Sequence changes in a minibinder against an antiterminator from Eubacteriales

Target, the antiterminator: MINQRIVPAVTNMKDFEKFLESSLEYCVLMNLHISLMEQMLPMAKKKGKKVLVHLELIHGLSGDEYGCEYACQRLRVDGVISTKGKVVETAKRNKKLAILRLFLIDTKSLEKGLNLCSTVQPDYMEVLPGLASSIIPGLKERVNVPMMSGGLIRSREQIEECLKNGACAVTISDMKLALTAFDFLEEIG

Starting minibinder: GEEAFKEILAEVEMLYKEYLDYFKDLFSPPDEEDIKIYEDFMNNAGEREAIRQKFITLALLALQ

All structures and all effects of sequence changes described here were computed, not measured.

1. Relative to the starting design, which served as the reference, E11W made a poorer predicted binder. In the binder's first helix, E11 had formed a salt bridge with target R154 and rested against target L152, hydrogen bonding to its backbone. The mutant could not be placed reliably, but a bulky, neutral tryptophan cannot supply that charge pairing. E11 stayed.

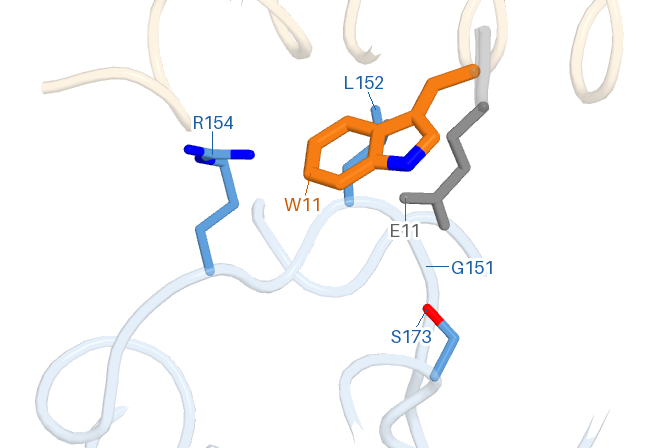
E11W near target L152 and R154, with the old side chain in gray, the new one in orange and target residues in blue. In every panel, a dashed line is a polar contact in that particular model; a bond that most other predictions lack is treated as absent in the text.

2. The prediction placed E7L+Y19K far below the reference. In helix 1, binder E7 had only grazed target R154, whereas Y19 had lain against target F103, I105 and D106 and hydrogen bonded to D106. Trading that ring for a charge beside hydrophobic residues seemed the likelier cause, though neither change was tested alone and the mutant's position was uncertain. Both were dropped.

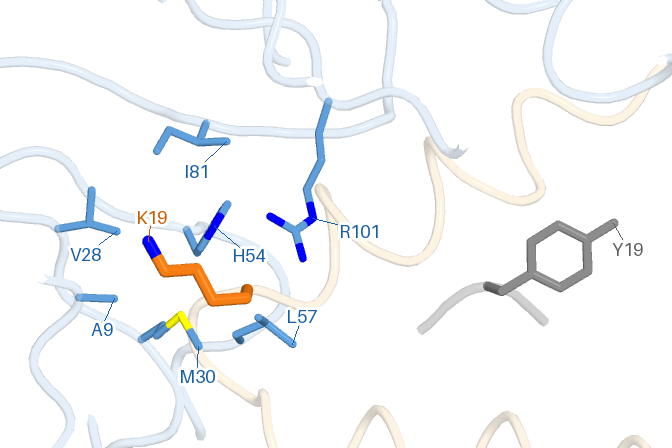
Y19K, with the mutant laid onto the reference's pose and target M30, H54, L57 and R101 among the residues drawn.

3. The Y19V+F27D mutant was predicted to bind more weakly than the reference and was set aside. Valine lacks the reach and hydroxyl of binder Y19, while aspartate removed the loop ring that had leaned on target K112. An acid might pair with that lysine, but no dependable model of the complex emerged, and either change could have been responsible.

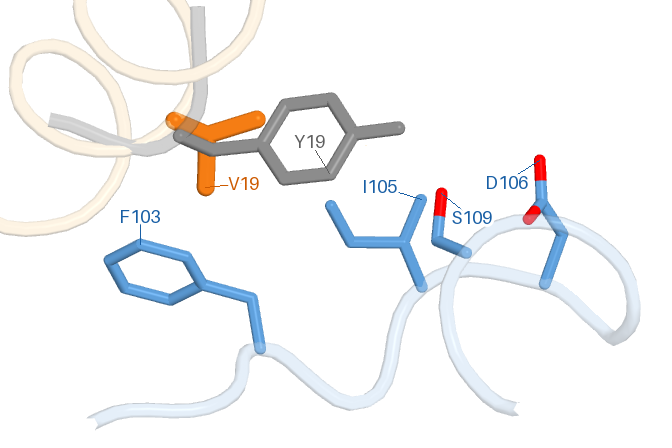
Y19V shown with target F103, I105, D106 and S109.

4. Compared with the reference, E18K made a much poorer predicted binder. Binder E18, in helix 1, had contacted target R101 and F103, forming a salt bridge with the arginine. The new contacts were unresolved, but reversing the charge probably turned attraction into repulsion. The glutamate was kept.

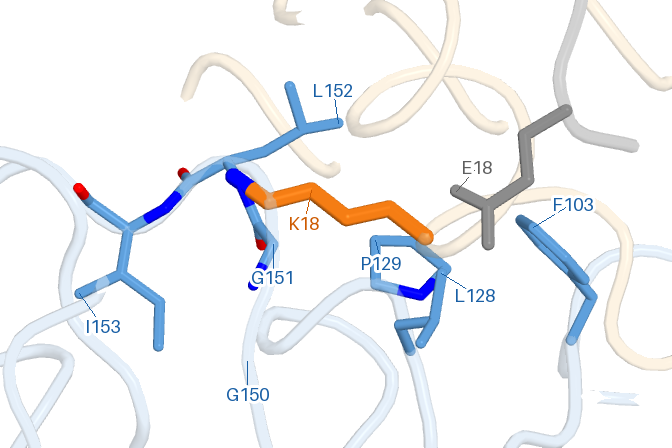
E18K, overlaid on the reference's pose, with target F103, L128, P129 and L152.

5. Modelling ranked Y22H+L26Y below the reference, so neither change was carried forward. Late in helix 1, binder Y22 had touched target T83, F103 and S109 and hydrogen bonded to the S109 backbone, while binder L26 met target S109 and K112. Histidine may have been too short, or tyrosine too bulky; the paired changes and an uncertain placement left this open.

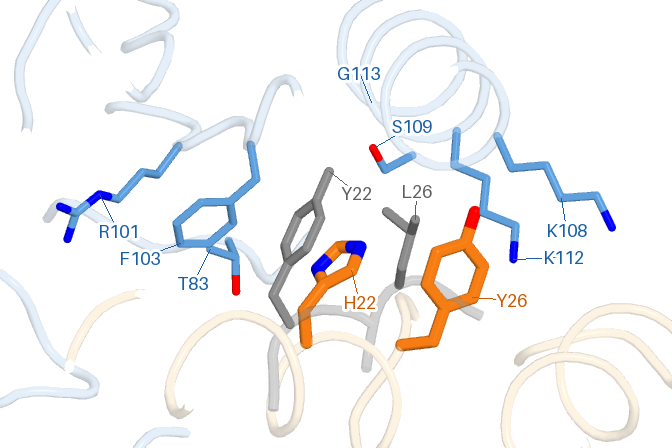
Y22H+L26Y shown with target T83, F103, S109 and K112.

6. The I51W mutant was a weaker predicted binder than the reference. Binder I51, in helix 3, had sat against I105 and D106 in a target loop. Tryptophan is also hydrophobic but much larger, so crowding was plausible, although there was no trustworthy structure to confirm it. I51 remained.

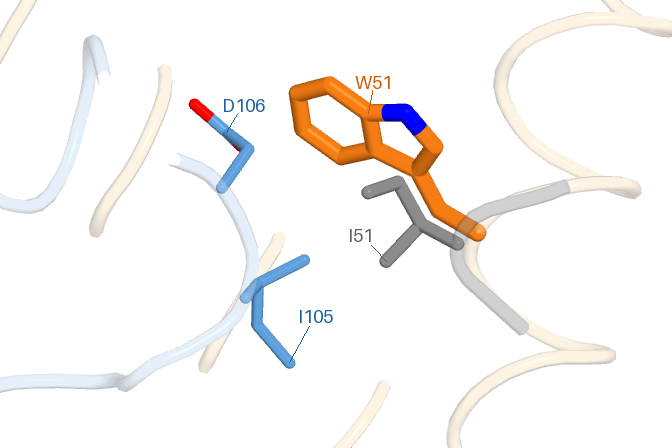
I51W shown with target I105 and D106.

7. Against the reference, V12I lowered predicted binding and was discarded. Binder V12, in helix 1, had just brushed target L152, and isoleucine made no consistent contact with the target. Elsewhere, binder F27 gained contact with target K108. The contacts did not explain the decline, though the extra carbon may have disturbed how the helix sat.

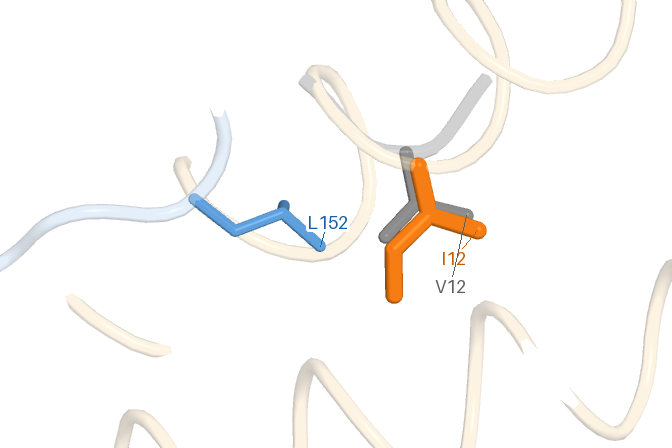
V12I shown with target L152.

8. The calculation put E11Y far below the reference, and it was not kept. Like tryptophan, tyrosine removed the binder carboxylate that had paired with target R154, and it gave no reliable binding arrangement. Both results suggested that an aromatic ring was a poor substitute for an acid beside that arginine and the target L152 backbone.

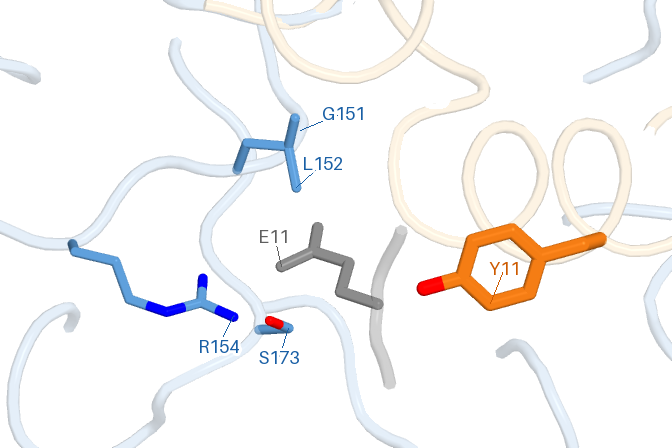
E11Y, overlaid on the reference's pose, with target G151, L152, R154 and S173.

9. The F55V mutant was expected to bind more weakly than the reference. From helix 3, binder F55 had covered the hydrophobic target residues F103 and I105. The mutant's contacts could not be established, but the short valine probably left part of that surface uncovered. F55 was retained.

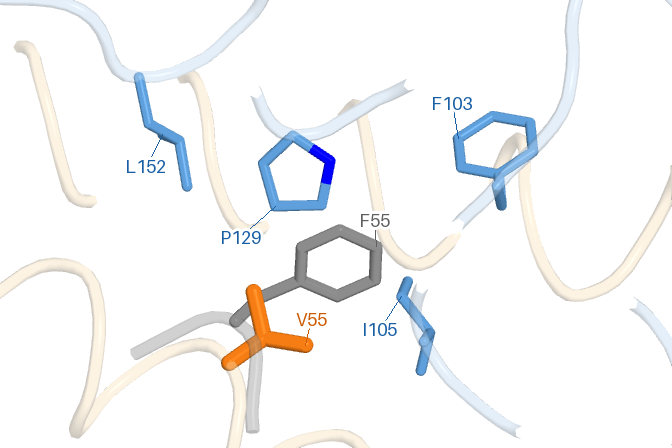
F55V shown with target F103, I105, P129 and L152.

10. Relative to the reference, Y19I+K54E made a far poorer predicted binder and was dropped. Isoleucine could not reproduce the hydrogen bond from binder Y19 to target D106. In helix 3, binder K54 had lain along target I105 and hydrogen bonded to its backbone, and glutamate lacks lysine's donor group. Either loss could have loosened the hold on this loop, though the mutant's geometry remained unclear.

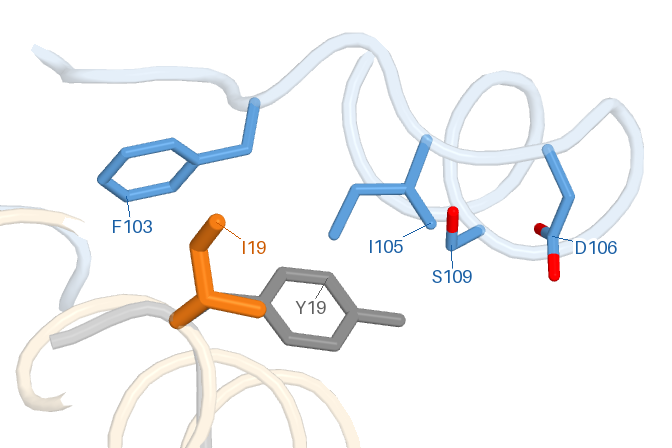
Y19I shown with target F103, I105, D106 and S109.

11. The prediction left M14H far below the reference, so methionine stayed. Binder M14, in helix 1, had rested on target N31. A rigid, polar ring may have fitted less well than the flexible methionine, but no convincing complex was obtained, and the old contact hardly explained so large a drop.

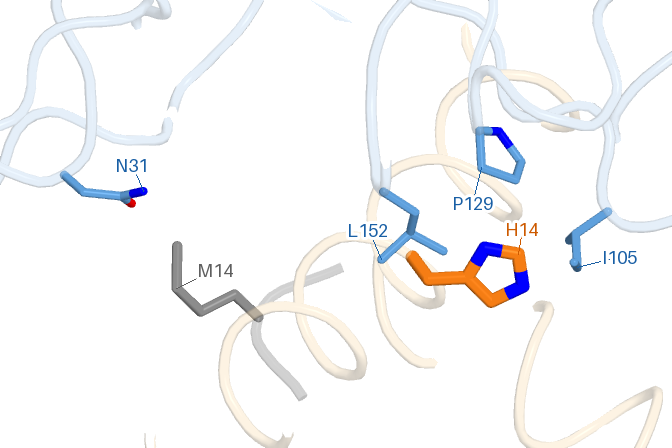
M14H, overlaid on the reference's pose, with target N31, I105, P129 and L152.

12. The A59T mutant was a weaker modelled binder than the reference and was not adopted. Binder A59, in helix 3, had set its methyl group against target L152. Threonine adds a branch and a hydroxyl, which probably suited that nonpolar contact poorly, although its placement was uncertain.

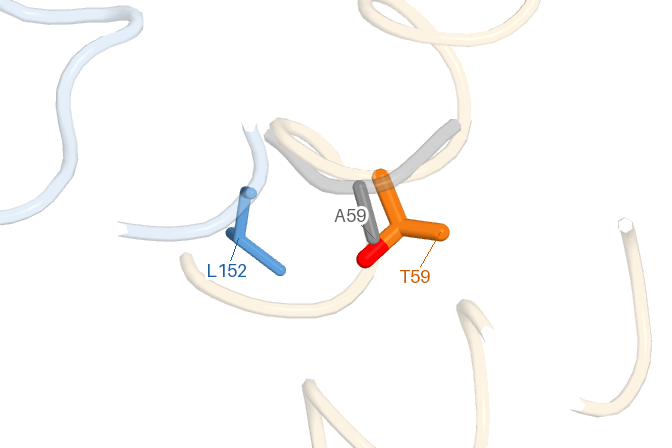
A59T shown with target L152.

13. Compared with the reference, A62Q made a poorer predicted binder. Near the end of helix 3, binder A62 had hydrogen bonded through its backbone to target Q158. Glutamine offers the same backbone, so its longer, polar side chain was the presumed difficulty, though no firm model showed how. Alanine was kept.

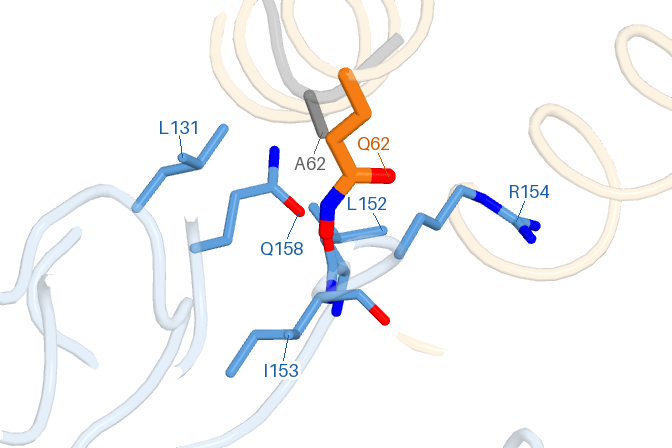
A62Q shown with target L131, L152, R154 and Q158.

14. Modelling placed D25P far below the reference, and it was discarded. Binder D25, late in helix 1, had formed a salt bridge with target K84. Proline removes the charge and also lacks the backbone NH that helices use for hydrogen bonding. Either effect could have mattered, and the mutant could not be positioned with confidence.

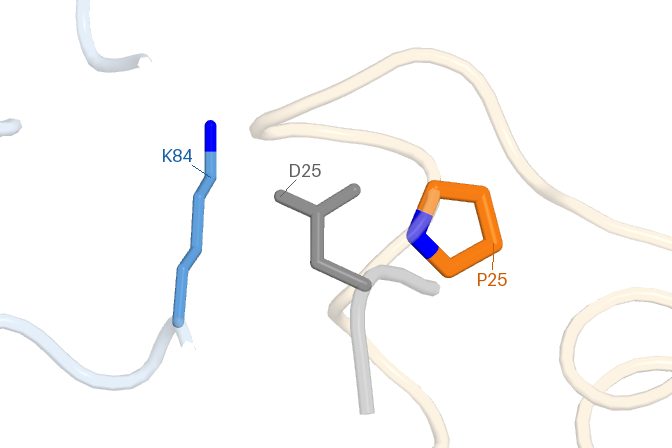
D25P, overlaid on the reference's pose, with target K84.

15. The V12A mutant was predicted to bind far more strongly than the reference and became the new reference. Like valine, binder A12 only skimmed target L152. Elsewhere, binder L15 gained contact with target F103 and binder F27 with target K108, while binder M14 left target N31 and binder D25 lost its salt bridge to target K84. The F27 contact had also appeared with V12I, so it was unlikely to explain the gain alone. With alanine above valine and isoleucine below, less bulk at position 12 probably let helix 1 settle better.

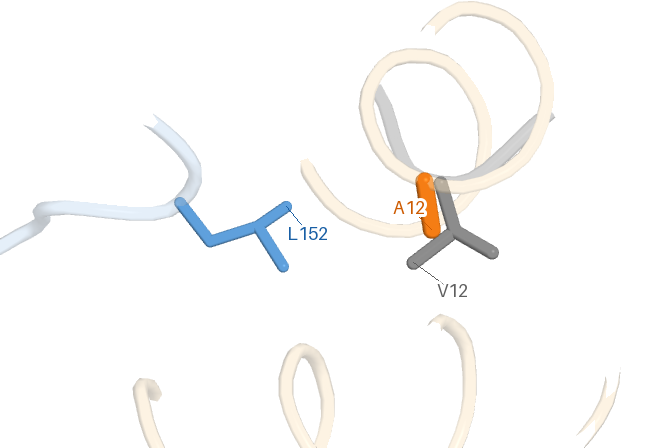
V12A shown with target L152.

16. Relative to the V12A reference, I35R+L58Y made a better predicted binder, and both changes were kept. Binder position 35, in helix 2, had no consistent target contact as either residue. In helix 3, binder L58 had touched target P129, whereas Y58 spread across target I105, P129, L131 and A132. The ring's broader coverage of these nonpolar loop residues was a plausible explanation, but a contribution from R35 could not be excluded.

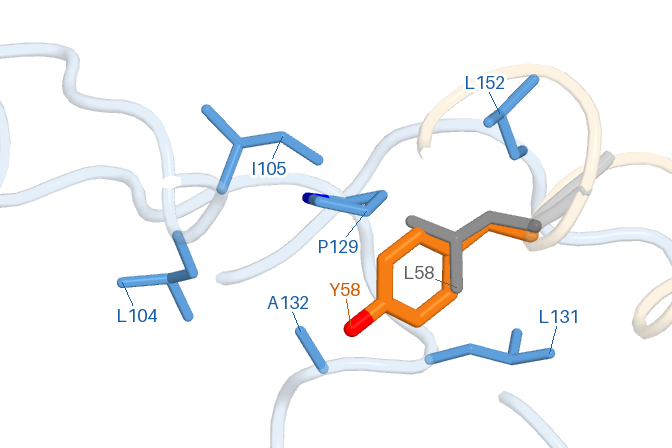
L58Y shown with target I105, P129, L131 and A132.

The best design overall carried V12A+I35R+L58Y. It ranked far above the start, and its interface was predicted with confidence.

Final sequence: GEEAFKEILAEAEMLYKEYLDYFKDLFSPPDEEDRKIYEDFMNNAGEREAIRQKFITYALLALQ

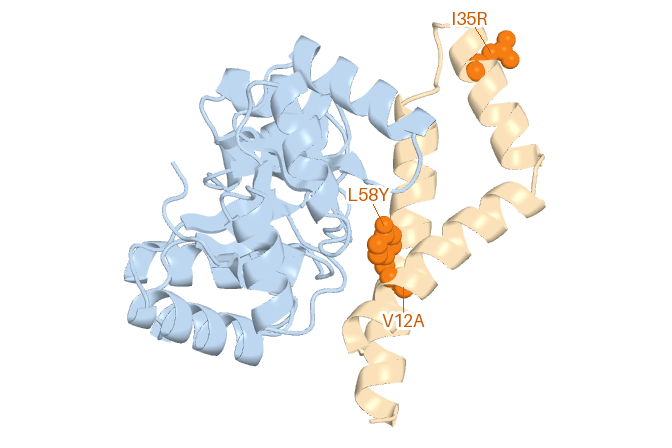
The whole final complex, with the target in pale blue, the binder in pale orange and side chains that differ from the start as orange spheres.

The predictions favored a binder that covered the target's hydrophobic F103, I105, P129, L131 and L152 with helices 1 and 3. That meant aromatic rings at binder Y19, Y22, F55 and probably Y58, with aliphatic side chains at L15 and I51. Hydrogen bonds ran from binder Y19 to target D106, and from binder Y22 and K54 to the backbones of target S109 and I105, respectively.

Around this surface, binder acids met the target's basic residues: E11 with R154, E18 with R101, D34 with K112, and D25 with K84, a bridge present again in the final model. Among the residues tried, alanine was favored at binder positions 12, 59 and 62. The predictions argued against enlarging those alanines or I51, shrinking F55, replacing E11 with an aromatic, reversing the charge at E18, or introducing histidine at 14 or proline at 25.